Side-chain swaps in a minibinder against an NTF2 family protein

The target was a nuclear transport factor 2 family protein from Phaeobacter piscinae.

Target sequence: MTNTELVRTWLKAVWEKGDLDAIDRLLSPTVILVGVSSPYLEPGVSHRDVAEALQNLLGPRRISITHIIEQGFWVSARVVFHLKKTSNGREFDAPAQLLARVENDKFAEFYSTMDYLEIVQNLGLVPEDAFYVLLTKHKLVWV

Starting binder sequence: SAEAERKESMLQFAALAVIARNIDEDDANPNQREFLREFRELRKLYYKIIEDDDASDEEWDEFEERLQALIKKMLKHLKWREEGNEDSVYPYNF

Here is the predicted structure of the unmutated complex.
């Protein structure tokens, strides 16, 4: 299996199909994994727990890979999550990026990011225009 | 289920831990300092529960109740402010 094929397998199994057991199969036991889960990690909270929570938040989804580049042990990809608004089921897209290093047919390093603002706006967790409200010279603060 | 609720509470706690870590105590206002103090007490309870394989339903219920109370208290102190006017504040609508 090529390193590119491993990334496709990861995206399809874990993120599109919701197969959380694939996390244990595809990640090295000593993986460096940086993304949405890394700030969240507390004793008792695993990468699997965060992935499950994020999948529940995202709801039904399909994933397209728009660009994928492999060099040596590294794979970089631009992906698009095809999601549905919770309010009316209309489709919207959210881009994501990943950079992964493969070692012994498992991910040894995995860095990812997603367009969380687009996601939370379209899922109704904040107003759909929240970013533009911030541009009116107002900010949310502790008082 | 109780198991699902506990997992959700653990993830909410982890989110509060991120919020607490981002507060610079040297520049914190009184409400932020109170949040940090209360969060640290909640964290002690959480670590006790996590380290103890047989934590009781009552210990979990106490943790979950205090977690929700701290979240609600924190949200009272999140307000909109006009840039360049440090005294301006507006209600935050959830």

All structures and binding outcomes described here were computed rather than measured.

The first variant, R21Q+I50Q+M74F, underperformed the starting binder in silico. In the first helix, R21 had formed a salt bridge with target E42 and a hydrogen bond to the backbone of target P39; the shorter, uncharged glutamine kept neither. Q50 still lay against target P43 and F74 against target W142. The loss could not be assigned to any one swap.

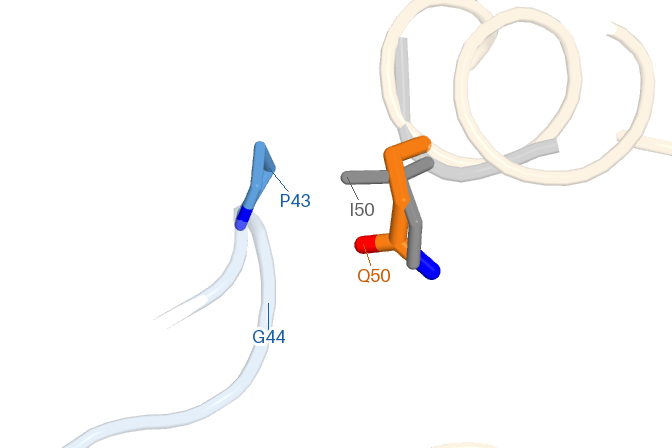
I50Q beside target P43 and G44, with the old side chain in gray, the new one in orange and target residues in blue. Each close-up shows one of several predicted models, with close polar atoms joined by dashes; some don't hold up in repeat predictions, and the text doesn't count them.

W80L was predicted to be neutral. From the binder's strand, the tryptophan had spread across target V133, L134, H138, K139 and L140, whereas leucine only grazed the last two. The contacts did not explain why so much could be given up without cost. The parent sequence, meaning the best design so far, stayed unchanged.

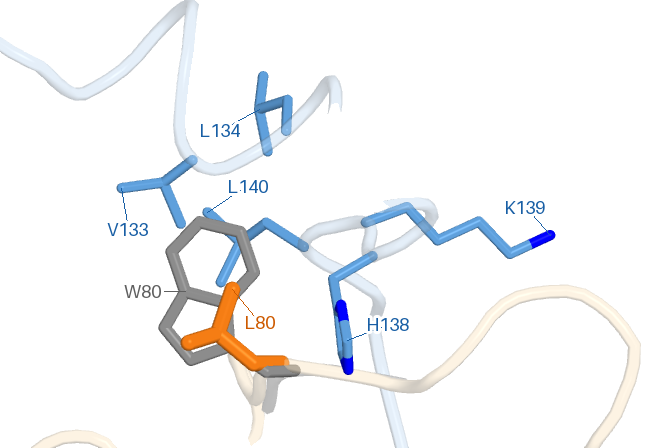
W80L with target V133, L134 and H138 to L140.

With H77Q, predicted affinity rose. This residue in the third helix kept its packing against target W142 and its backbone hydrogen bond with target V143, and gained a hydrogen bond to W142. The flexible amide may have reached a polar partner that the imidazole ring could not. Binder I19 also came into contact with W142. The swap entered the parent sequence.

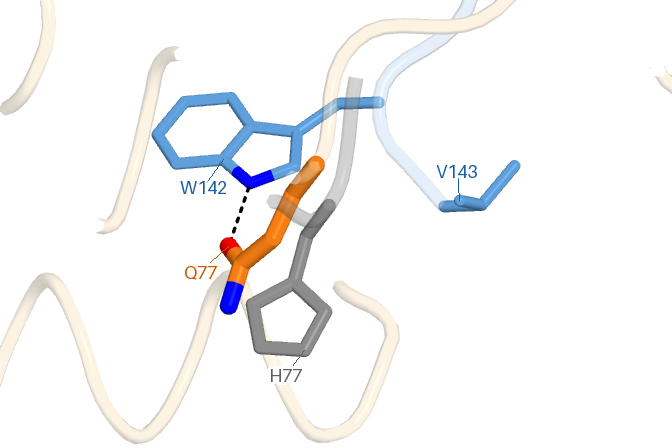
H77Q with target W142 and V143.

F13L+F35D+E82T was predicted to impair binding and was dropped. F35, in the second helix, had rested on target W142, but aspartate made no lasting contact, and binder I23 and Q77 lost their packing and hydrogen bond, respectively, to the same residue. L13 gave up a marginal contact with target E42, while T82 only brushed target K137 and H138. Replacing an aromatic neighbour of the tryptophan with a charge was a plausible cause, though not an isolated one.

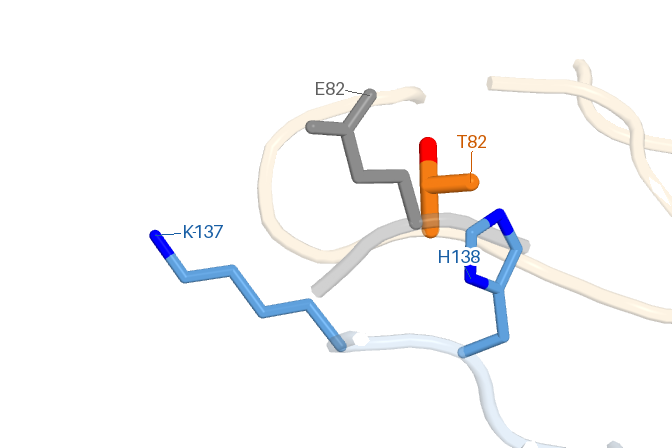
E82T with target K137 and H138.

For V18P+F35L+I50L, predicted affinity fell sharply. V18 had packed against target P39 and Y40, and F35 against target W142; neither replacement held those contacts, although L50 still met target P43. Proline lacks a backbone NH and may have distorted the first helix, consistent with nearby binder A14 losing target Y40. The variant was discarded.

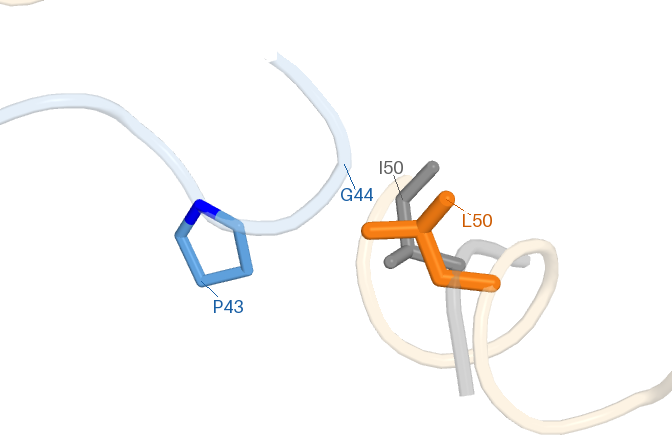
I50L with target P43 and G44.

A14S left predicted affinity essentially unchanged. This small residue in the first helix traded contact with target Y40 for contact with target E42, and binder V18 also lost Y40. The hydroxyl found no hydrogen-bond partner on the target, and alanine was retained.

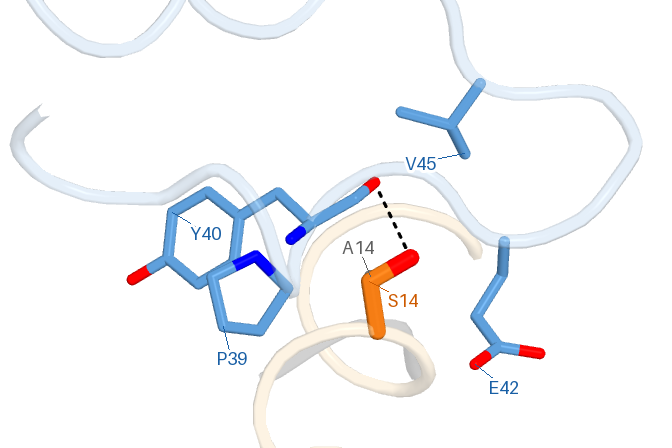
A14S with target P39, Y40, E42 and V45.

I23L+N29Q+Y46F was predicted to be strongly deleterious. L23 preserved the loop's packing on target W142, but two hydrogen bonds to the target backbone disappeared: one from N29 to W142, the other from Y46, in the second helix, to P43. Phenylalanine has no hydroxyl to donate, and glutamine places its amide one carbon farther out. Either loss may have contributed, and the parent sequence was kept.

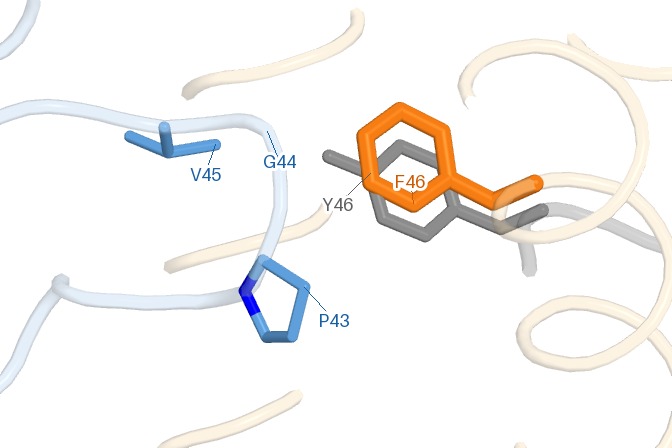
Y46F with target P43, G44 and V45.

N31Y underperformed the parent sequence in silico and was set aside. In the second helix, the asparagine had hydrogen-bonded to the backbone of V143, the target's last residue. Tyrosine packed against target W142 and V143 but lacked that bond. Binder I19 and I23 also lost touch with W142, and Q77 lost its hydrogen bond there, suggesting that the bulky ring disturbed a closely fitted site.

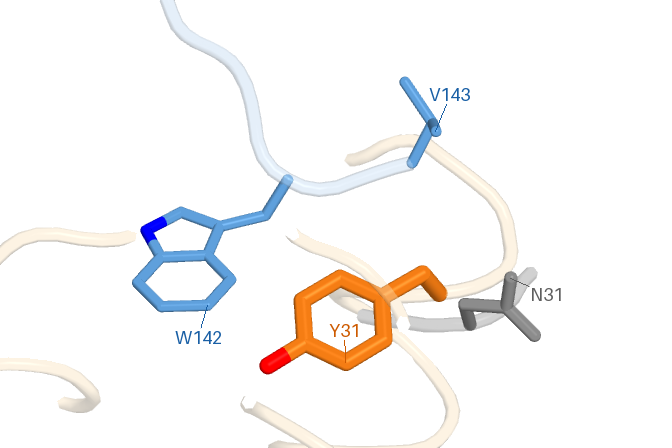
N31Y with target W142 and V143.

N29S+E82Y+S88D made no appreciable difference to predicted binding and was not adopted. Serine lost the hydrogen bond from N29 to the backbone of target W142, while Y82 added target K137 to the strand's existing contact with H138. Loop position 88 had no stable contact in either form. Either the N29 bond was dispensable or its loss was offset.

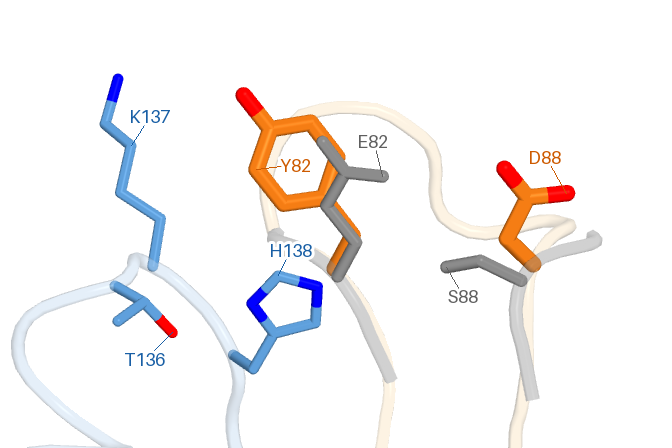
E82Y and S88D with target T136, K137 and H138.

E82R+E83Y+S88D was predicted to improve binding. Just beyond the binder's strand, Y83 kept the backbone hydrogen bond with target K137 and packed against target H138 as well as K137 and K139. R82 touched K137 and H138 only lightly, and D88 remained without a partner. An aromatic ring can lie along lysine chains and against histidine, which offered a possible explanation, but the tyrosine was never tested alone. All three swaps were carried forward.

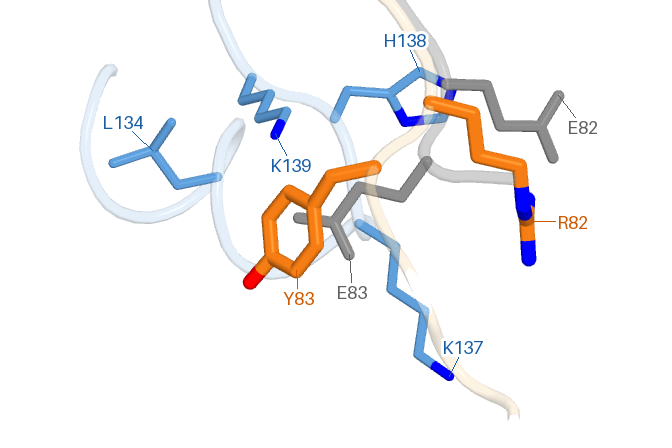
E82R and E83Y with target L134, K137, H138 and K139.

R21P was predicted to be neutral, and the parent sequence stood. Proline removed both the salt bridge to target E42 and the hydrogen bond to the backbone of target P39. These interactions apparently contributed little net benefit, as can happen when polar groups are equally well satisfied by water.

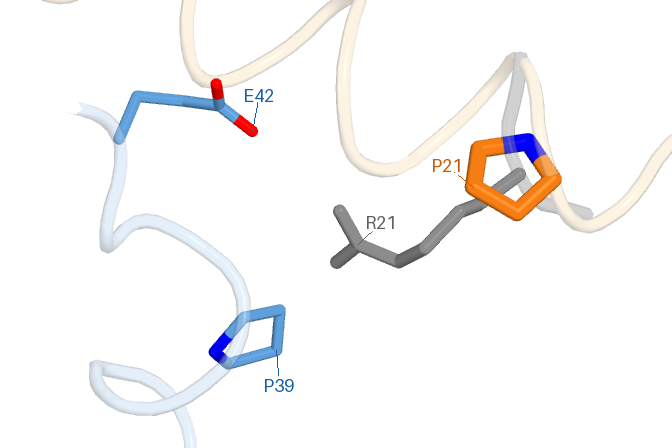
R21P with target P39 and E42.

With R21L, predicted affinity again held level, and arginine stayed. Leucine likewise made no persistent contact with target P39 or E42. Two tolerated replacements suggested that the first variant had suffered more from I50Q or M74F than from losing the arginine.

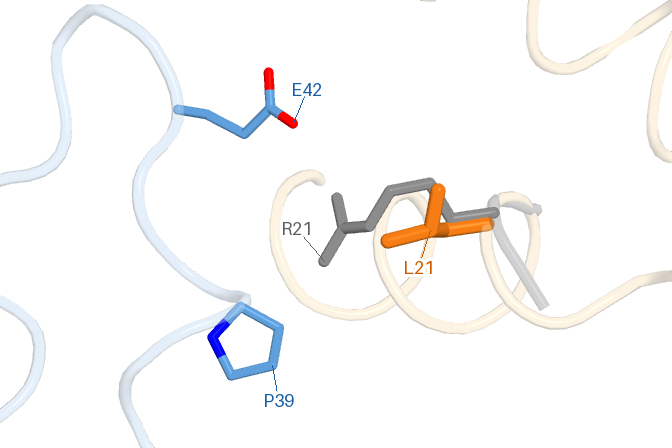
R21L with target P39 and E42.

A14L performed on a par with the parent sequence in silico. Alanine had touched target Y40 and E42; leucine reached target V45 and V50 instead. Along the same helix, binder K7 gained a salt bridge to target E52 and L11 exchanged target V50 for A53, while M10 lost target G44. The helix seemed to accommodate the larger residue by trading contacts, and the swap was not kept.

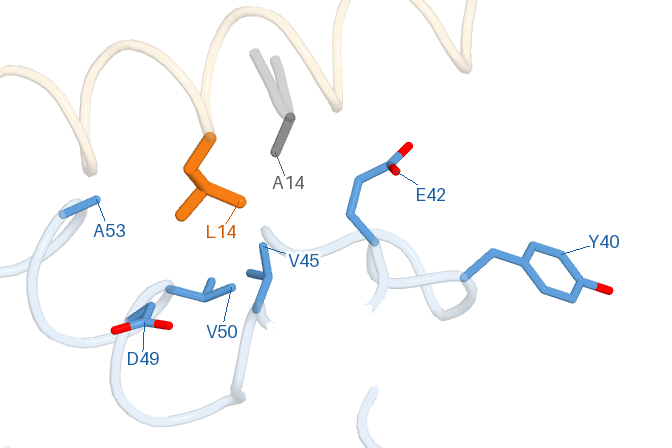
A14L with target Y40, E42, V45, D49, V50 and A53.

A15L, one position along, was predicted to be deleterious and was rejected. Alanine had just reached target Y40, yet the larger leucine made no stable contact at all. Binder A14 lost Y40 too, and K7 and L11 lost their packing on target D49. The added bulk may have shifted the helix without finding a surface of its own.

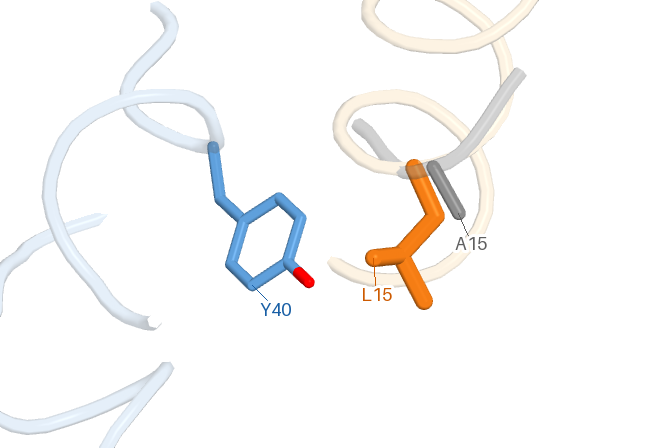
A15L with target Y40.

I23E+N29S+Y47R underperformed by a wide margin in silico and was abandoned. In the second helix, Y47 had hydrogen-bonded to target E42 and packed on P43; arginine hardly reached E42, despite its complementary charge. E23 replaced hydrophobic packing on target W142 with a hydrogen bond, while binder I19 lost its contact and Q77 its hydrogen bond there. S29 again lacked the bond to the W142 backbone, but it had appeared in a neutral variant, making the other two swaps the likelier causes.

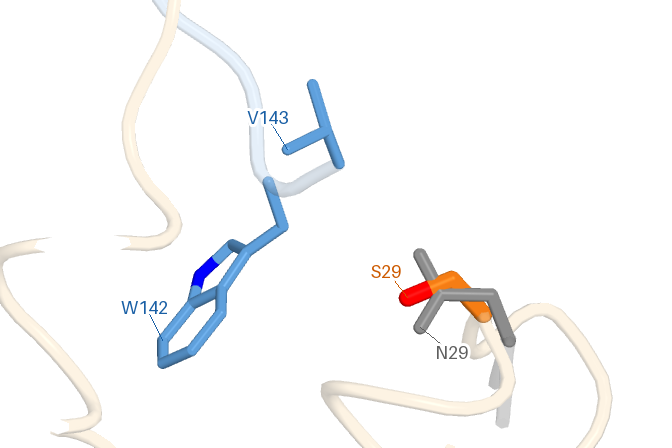
N29S with target W142 and V143.

L78W was predicted to be beneficial. At this strand position, tryptophan packed against the same target residues as leucine had, L140 and W142. With no new partner to explain the gain, the broader indole presumably covered this hydrophobic pair more completely. The swap was retained.

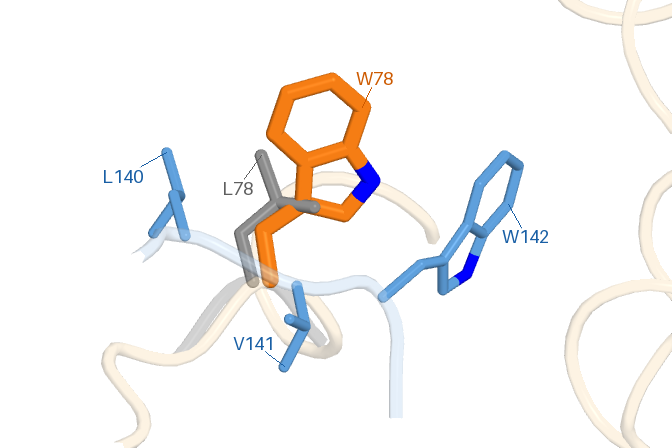
L78W with target L140, V141 and W142.

The best design therefore carried H77Q+L78W+E82R+E83Y+S88D. It greatly outperformed the starting binder in silico, and its interface was predicted with confidence.

Final binder sequence: SAEAERKESMLQFAALAVIARNIDEDDANPNQREFLREFRELRKLYYKIIEDDDASDEEWDEFEERLQALIKKMLKQWKWRRYGNEDDVYPYNF

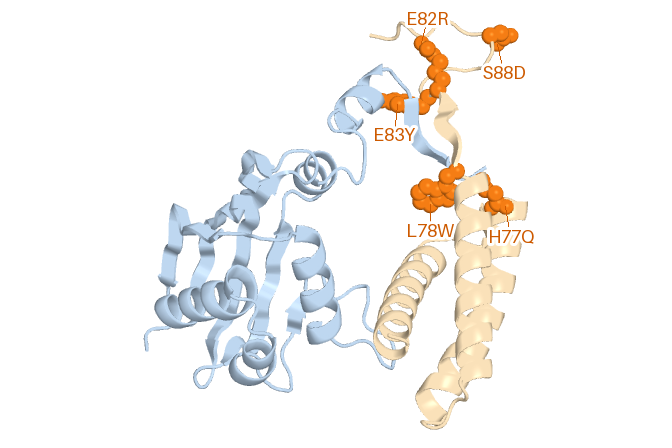
The final complex, with the target in pale blue, the binder in pale orange and the side chains that differ from the start as orange spheres.

For this target, the predictions favor a binder that pairs with the C-terminal segment, using backbone hydrogen bonds from binder positions 77, 79, 81 and 83 to target V143, V141, K139 and K137, and that surrounds target W142. Single swaps supported glutamine at 77, tryptophan at 78 and asparagine over tyrosine at 31. Variants with several swaps pointed less directly to hydrophobic residues at 23 and 35 and to tyrosine at 83, which in the final model also hydrogen-bonded to the backbone of target L134.

At the target loop from P39 to V45, the predictions favor a small residue at binder position 15 and, on the evidence of combined swaps, valine at 18 and tyrosines at 46 and 47 that supply both packing and hydrogen bonds. Binder positions 14, 21 and 80 tolerated the replacements tried singly, so an extensive contact or a salt bridge did not by itself mark a residue as essential. The changes to avoid appear to be added bulk at 15 or 31 and, more tentatively, proline at 18, acidic residues in place of the hydrophobic neighbours of target W142, and loss of either tyrosine beside target P43.